User: The target is a response regulator receiver protein from Caulobacterales: MNAHQILFVEDDPLISLSASEFIRDRGFRVLDADCALDAMKVIDRHGYLSALVTDVDLGPGQDGFALARQVRTAYPHLPVVFVSGTAAARHPVEGVEGSVFIDKPYHPRQVVEALRGMPAYRTAA

The starting design is a 63-residue minibinder: SLEAFQKFDRTQVAILGDTLKGGSGGDLTPADFEAQLKAKLAERAKRPGYRARVRAIQRYLFG

Here is the predicted structure of the unmutated complex.
Amino acid sequence: MNAHQILFVEDDPLISLSASEFIRDRGFRVLDADCALDAMKVIDRHGYLSALVTDVDLGPGQDGFALARQVRTAYPHLPVVFVSGTAAARHPVEGVEGSVFIDKPYHPRQVVEALRGMPAYRTAA
Amino acid sequence: SLEAFQKFDRTQVAILGDTLKGGSGGDLTPADFEAQLKAKLAERAKRPGYRARVRAIQRYLFG
């Protein structure tokens, strides 16, 4: 695969709009999902994923920590970036191994920089 | 309203500005910012998972 395909999971449409478009402009293929269930449907439909970027607070259903654990059963080494305004203290305990945490408010360039710094991205480069 | 949003959510407004100008490089005029934001929200409203939330945002921003 020639392009990095990122699953971006965010229930706020303004955040989703601004962040996903910014990340796309930086050369990523971005698949959007509005919750954990939607995220799993997207994964099933496309069958390929280079990284997961997820808000921790996704409203009803599983949160982003739980989503990442579920995705890691199918993709054990998948790069994961979490974003949250409230979950920083939870990340050391609940975050999947090797994941990155970004505090809200964030600029999407922080996500691009985190992805580019991960071994999976550098290996593909 | 859009005016209230621009006063009170300055971080998100800055991020939207960076996003909406894309590869053009220049800052958007207020009219261009509003026009592009409206267009992008209309695109998001077509997604079933976002539709209700986008319509609420449109009512908040644009009445």
């Amino acid at each position: 695969m020639n392009a990095h395909q990122i699953l971006f999971v965010e229930d706020d449409p303004l955040i989703s709009l601004s962040a996903s478009e910014f990340i796309r402009d930086r050369g990523f293929r971005v698949l959007d999902a509005d919750c954990a269930l939607d995220a799993m449907k997207v994964i099933d439909r496309h069958g390929y994923l280079s990284a997961l970027v997820t808000d921790v607070d996704l409203g009803p259903g599983q949160d982003g920590f739980a989503l990442a654990r579920q995705v890691r059963t199918a993709y054990p080494h998948l790069p994961v970036v979490f974003v949250s305004g409230t979950a920083a203290a939870r990340h050391p305990v609940e975050g999947v191994e090797g994941s990155v945490f970004i505090d809200k408010p964030y600029h999407p360039r922080q996500v691009v920089e985190a992805l580019r710094g991960m071994p999976a991205y550098r290996t593909a480069a | 309203s859009l005016e209230a949003f621009q006063k009170f959510d300055r971080t998100q407004v800055a991020i939207l500005g960076d996003t909406l100008k894309g590869g053009s490089g220049g800052d958007l005029t207020p009219a261009d910012f509003e026009a592009q934001l409206k267009a992008k929200l209309a695109e998001r409203a077509k997604r079933p998972g976002y539709r209700a939330r986008v319509r609420a945002i449109q009512r908040y921003l644009f009445g």

Where do they meet?

Reply: The binder's three helices gather around a target helix that carries P13, L14, S16, L17, S18 and E21. Binder helix 1 also reaches the target's H107 and P108, while helix 3 and the loop before it face the target's acidic D11, D32 and D34. All structures and binding effects here are predicted, not measured. Each variant is built on the best design so far, the baseline, and compared with it.

User: Binder R44, in helix 2, hydrogen-bonds to target S16 and S20, lies against L17 and forms a salt bridge with D32. Does the R44E variant outperform the baseline?

Reply: No, it is predicted to underperform, and its position on the target becomes uncertain. Glutamate probably repels target D32, outweighing any attraction to the nearby R24.

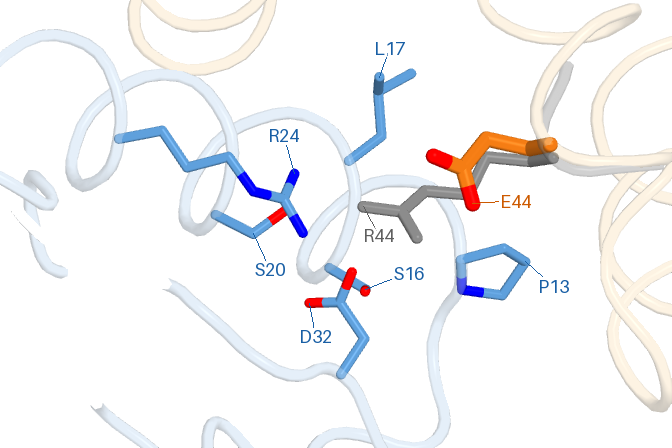
R44E is overlaid on the earlier pose, with the old side chain gray, the new one orange, and target residues including S16, R24 and D32 blue. The close-ups each come from a single predicted structure, whose polar contacts are dashed; the text goes by what most predictions agree on, which may be fewer bonds.

User: Binder D18, in helix 1, hydrogen-bonds to target H107. Following D18L, how does binding compare?

Reply: It is predicted to be far worse, with no reliable placement. Leucine cannot make that hydrogen bond, which may help to position helix 1.

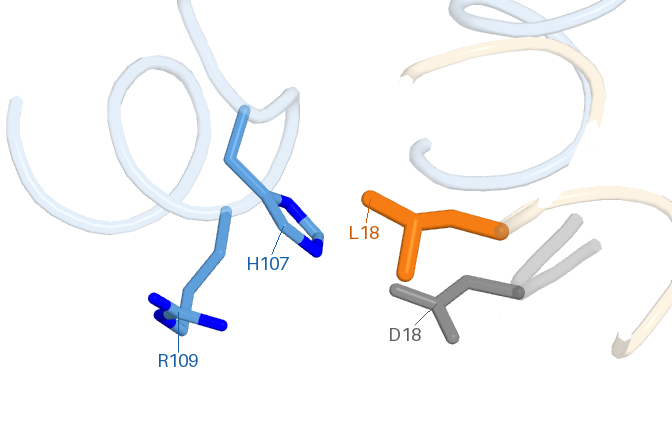
D18L is shown with target H107 and R109.

User: Binder K40, in helix 2, rests on target L17. I'm worried K40N might wreck binding. Should I be?

Reply: Yes, binding is predicted to worsen sharply, and no clear arrangement emerges. Asparagine is probably too short to replace lysine's long hydrocarbon stem against L17.

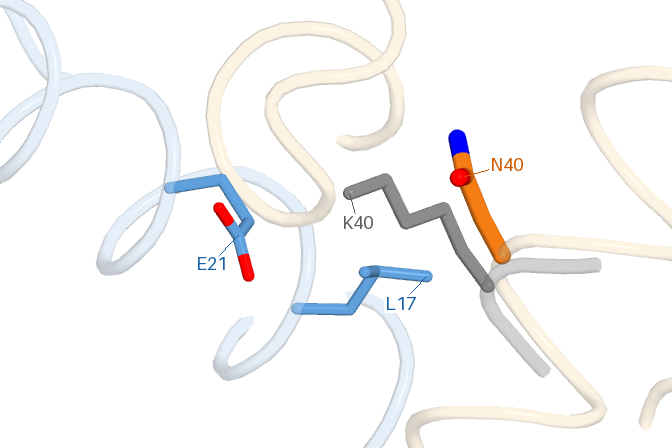
K40N is overlaid on the earlier pose beside target L17 and E21.

User: Binder I15, in helix 1, sits against target H107 and P108. Sort I15A into stronger, weaker or no change.

Reply: Weaker, by prediction, with the docking left in doubt. Alanine likely leaves a gap where isoleucine covers those two rings.

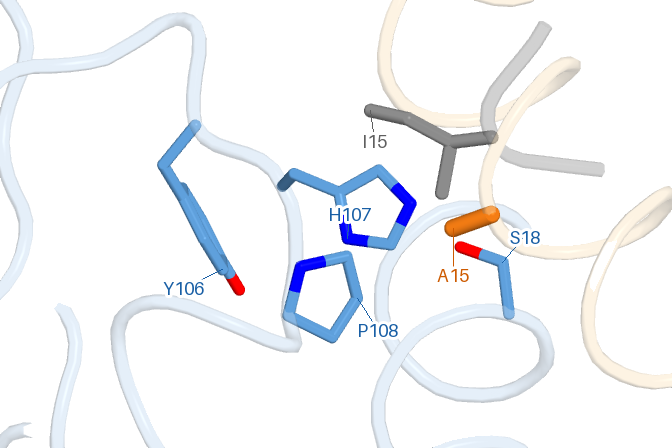
I15A is shown with target S18, Y106, H107 and P108.

User: Binder R53, in helix 3, touches target P13 and holds D11 by a salt bridge and a hydrogen bond to its backbone. Might R53H be expected to bind more poorly?

Reply: No, predicted binding is similar, so the baseline stays. Histidine keeps P13 but gives up D11. Elsewhere, binder F8 gains target L14 while binder T11 loses target P105, among other shifts that may cancel out.

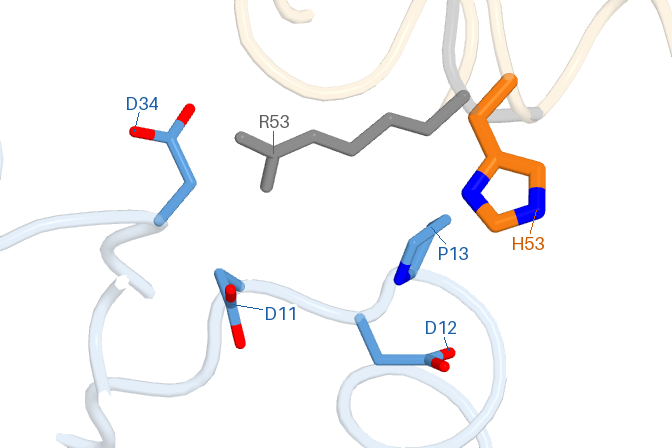
R53H is shown with target D11, D12, P13 and D34.

User: Binder G49, in helix 3, only grazes target D34. Does G49R improve binding?

Reply: Yes, the predicted gain is large, and this becomes the baseline. Arginine lies along target D34 and C35, and helix 1 rearranges its contacts around target L14 and I15. A long, positive side chain plausibly suits an acidic surface that glycine leaves uncovered.

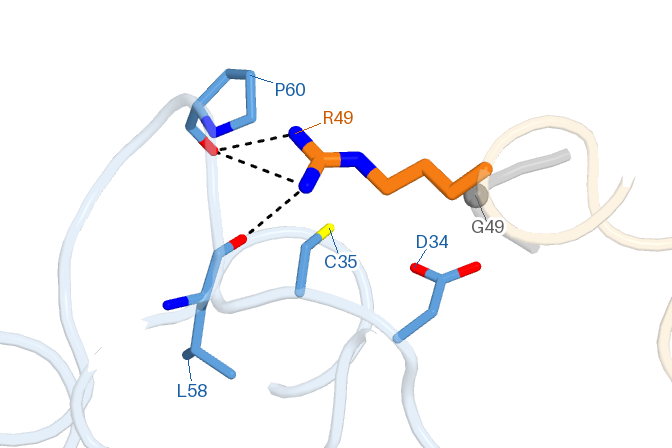
G49R is shown near target D34, C35 and L58, with the old binder overlaid on the new pose.

User: Binder A14, in helix 1, has no consistent target contact, while R53 now pairs with target D12 and touches P13. Does A14S with R53K outperform the baseline?

Reply: No, it is predicted to underperform. S14 finds no steady partner, and K53 keeps P13 but trades the D12 salt bridge for a hydrogen bond to target D11's backbone. Neither change can be singled out, especially as histidine is tolerated at 53 in the starting design.

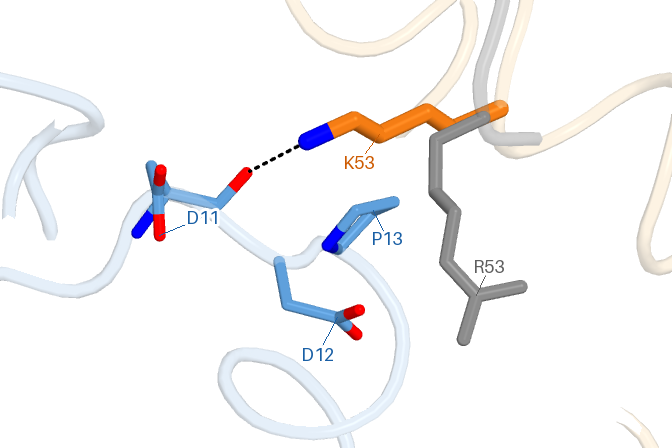
R53K is shown with target D11, D12 and P13.

User: Binder R44 still engages target S16, L17 and D32. Following R44E on this baseline, how does binding compare?

Reply: It is predicted to be far worse, and the complex is poorly defined. The added arginine at binder position 49 apparently cannot offset a negative charge facing D32.

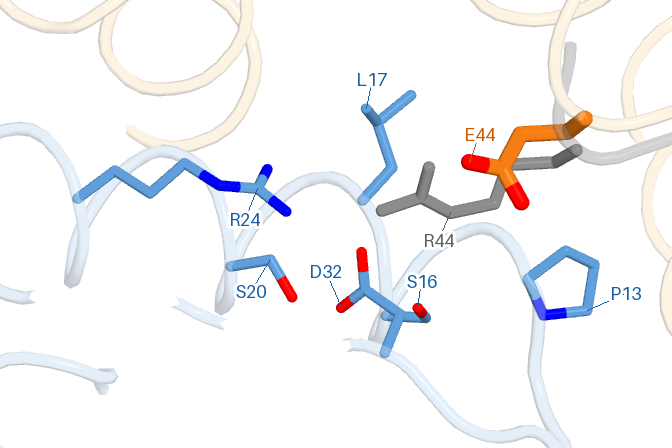
R44E is overlaid on the earlier pose near target S16, L17, R24 and D32.

User: Binder L37, in helix 2, just brushes target L17. Should I worry about L37K?

Reply: Yes, predicted binding falls steeply, with no dependable placement. So slight a contact doesn't explain that; the leucine may instead support the binder's own fold.

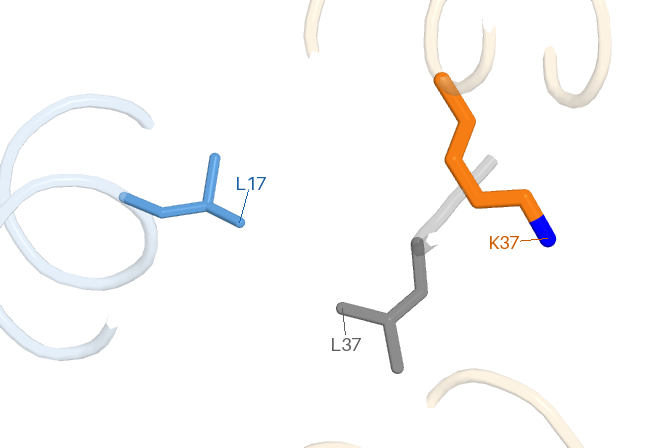
L37K is overlaid on the earlier pose beside target L17.

User: Binder D27, in a loop, makes no lasting contact with the target. Is D27K stronger, weaker or unchanged?

Reply: Stronger, by prediction, and it is carried forward. Lysine makes no lasting contact either, though binder L20 gains target E21 and binder V13 loses target L14. The contacts offer no clear explanation, but a more positive binder may suit this acidic site.

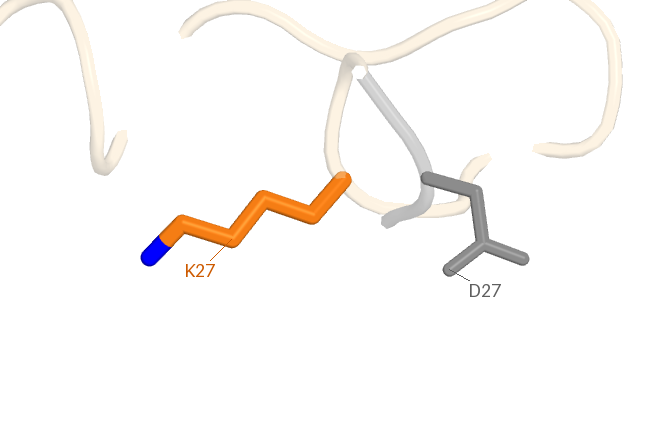
D27K is shown with no target residue close enough to draw.

User: Binder K40 now touches target L17 and forms a salt bridge with E21. Binder R47, in the loop before helix 3, bonds to target D32's backbone and pairs with D34 and D38. Might K40I with R47K bind more poorly?

Reply: Yes, much poorer binding is expected, and the geometry is uncertain. Both changes could disturb salt bridges, and this variant cannot separate them.

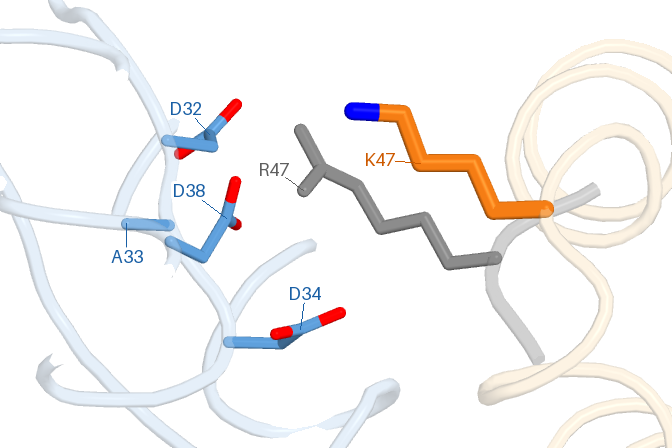
R47K is overlaid on the earlier pose near target D32, D34 and D38.

User: Does K40I alone, at that same contact with target L17 and E21, improve binding?

Reply: No, predicted binding is again far worse, without a trustworthy placement. K40I is therefore enough for a large loss, while R47K's own effect stays unknown. Like asparagine, isoleucine lacks lysine's reach and charge, which this position seems to need.

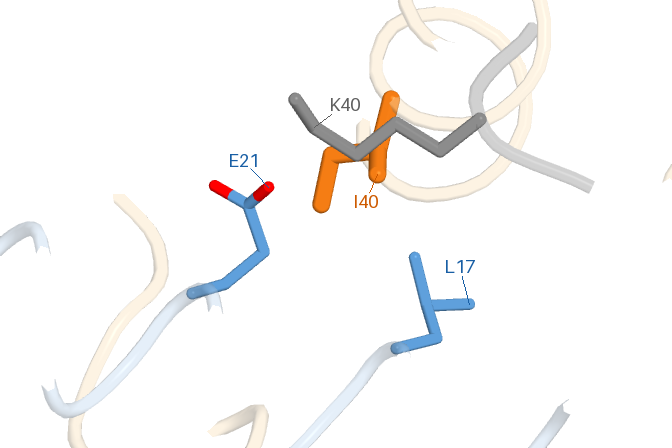
K40I is shown with target L17 and E21.

User: Binder R44 and R47 together hold target D32, D34 and D38. Does R44M with R47K outperform the baseline?

Reply: No, it is predicted to underperform by a wide margin. The binder shifts, with M44 moving onto target P13 and L14 and K47 left without a steady partner. Losing the salt bridges is a likely cause, though each change's share is unclear.

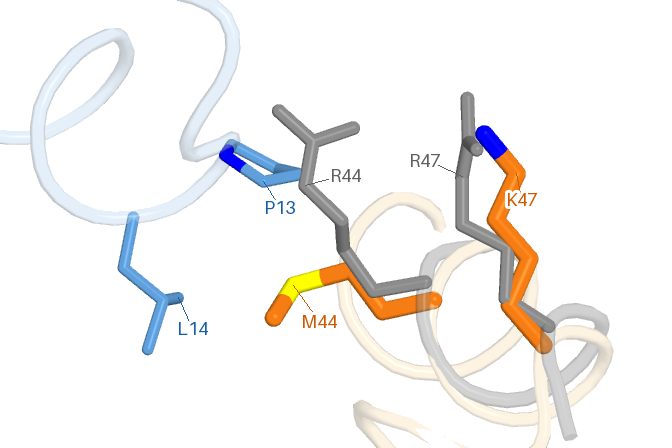
R44M and R47K are shown with target P13 and L14, the old binder overlaid on the new pose.

User: Binder Q12, in helix 1, touches target L14 and I15 and hydrogen-bonds to S18. Binder R49 covers target D34 and C35 and bonds to L58's backbone. Following Q12M with R49I, how does binding compare?

Reply: It is predicted to be far worse, with no settled arrangement. Both new side chains lack their predecessors' hydrogen-bond donors, so either or both could be responsible.

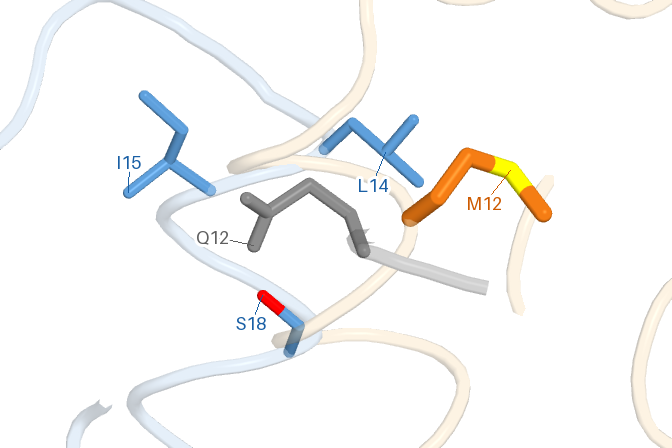
Q12M is overlaid on the earlier pose near target L14, I15 and S18.

User: Binder R47 links to target D32, D34 and D38. I'm worried R47L might wreck binding. Should I be?

Reply: Yes, a large loss is predicted. Leucine makes no stable contact, the binder moves, and its Y50 leaves target D12. This acidic cluster probably needs a positive, hydrogen-bonding partner.

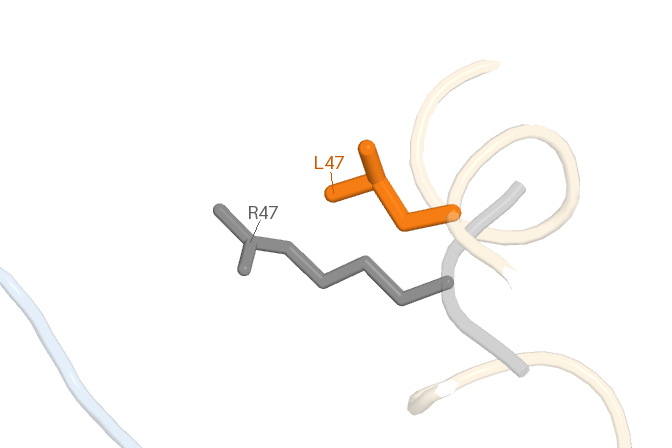
R47L is shown with the old binder overlaid on the new pose and no target residue close enough to draw.

User: Binder L41, in helix 2, leans on target L17. Which bin does L41I fall into: stronger, weaker or no change?

Reply: Weaker, as modelled. Isoleucine meets target L14 instead, binder R44 loses its hydrogen bond to target S16, and binder L20 leaves target E21. Branching next to the backbone may spoil the fit around L17.

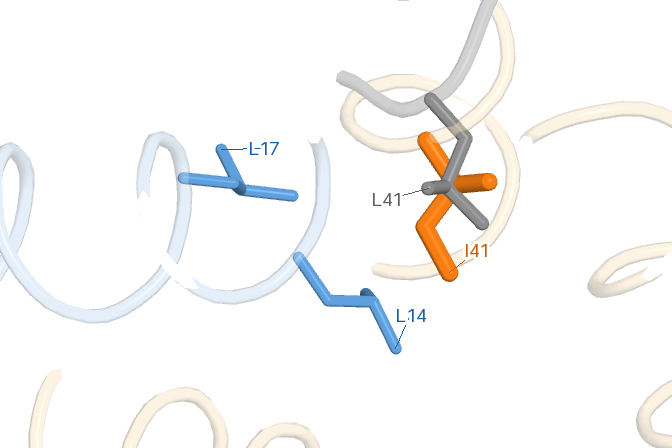
L41I is shown with target L14 and L17.

User: Binder D9, in helix 1, lies against target L14. Might D9L be expected to bind more poorly?

Reply: No, it is expected to bind better, and it joins the baseline. Leucine itself only skims L14, but binder F8 gains contact with target D12 and L14. Removing a charge beside a hydrophobic residue may let the helix settle better.

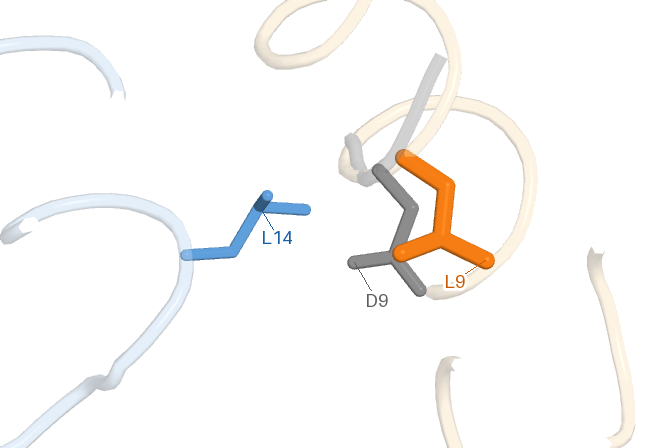
D9L is shown with target L14.

User: Binder L41 still contacts target L17. Does L41M improve binding?

Reply: No, it is predicted to be roughly neutral, so leucine stays. Methionine reaches target L14 while keeping L17, and binder F8 loses target D12. Keeping L17 may be why methionine is tolerated where isoleucine is not.

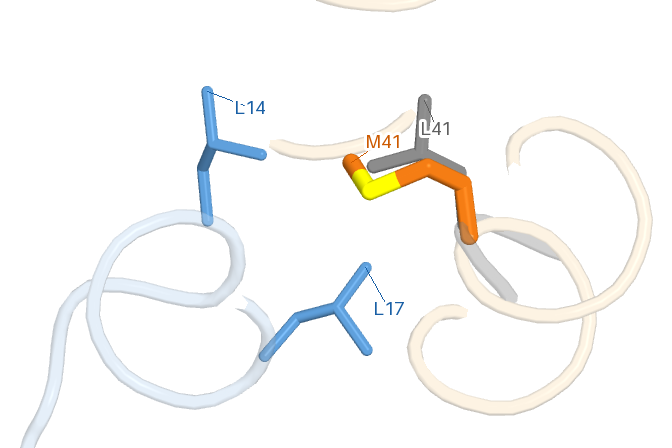
L41M is shown with target L14 and L17.

User: Binder L9 skims target L14, and G22, further along helix 1, has no regular target contact. Does L9V with G22H outperform the baseline?

Reply: Yes, it is predicted to outperform, and both changes are kept. V9 sits against L14, while H22 touches and hydrogen-bonds to target D25. Either the closer hydrophobic fit or the new polar contact could account for the gain.

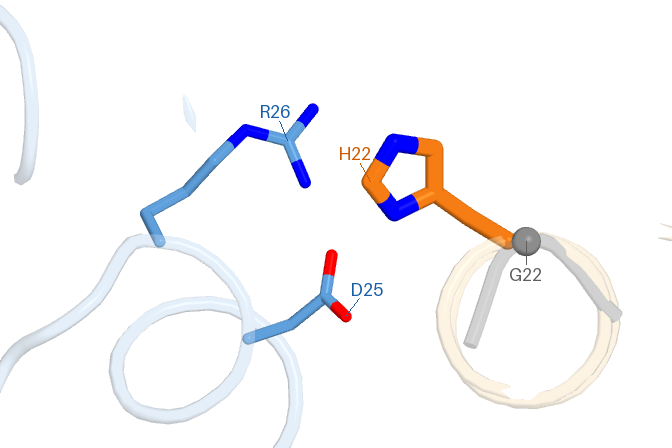
G22H is shown with target D25 and R26.

User: Which design is best overall, and what does this target want from a binder?

Reply: The best carries D9V, G22H, D27K and G49R. Its interface is confidently modelled, and it is predicted to bind far better than the start: SLEAFQKFVRTQVAILGDTLKHGSGGKLTPADFEAQLKAKLAERAKRPRYRARVRAIQRYLFG

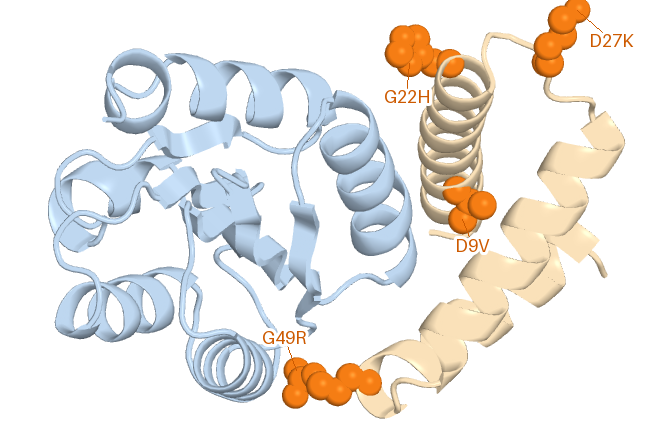
The final complex shows the target in pale blue and the binder in pale orange, with side chains that differ from the start as orange spheres.

The predictions favor long, positive side chains facing the target's acidic residues: binder K40 at target E21, R44 at D32, R47 at D34 and D38, and R49 beside D34 and C35. They also favor lysine over aspartate at binder position 27, away from direct contact.

Over the target's hydrophobic patches, they favor well-fitted nonpolar cover. Binder F8, V9 and I57 meet target L14, binder L16 meets target L17, and binder I15 meets target H107 and P108. Position 41 accepts leucine or methionine. Hydrogen bonds join binder Q12 to target S18, H22 to D25, and Y50 to E10 and S16, though no variant isolates their contributions.

The changes to avoid, by these predictions, are those that remove the positive charge at binder positions 40 or 47, reverse it at 44, shrink I15, or put isoleucine at 41. Leucine at 18 and lysine at 37 are also strongly disfavored, even though neither position is a main contact in the final complex.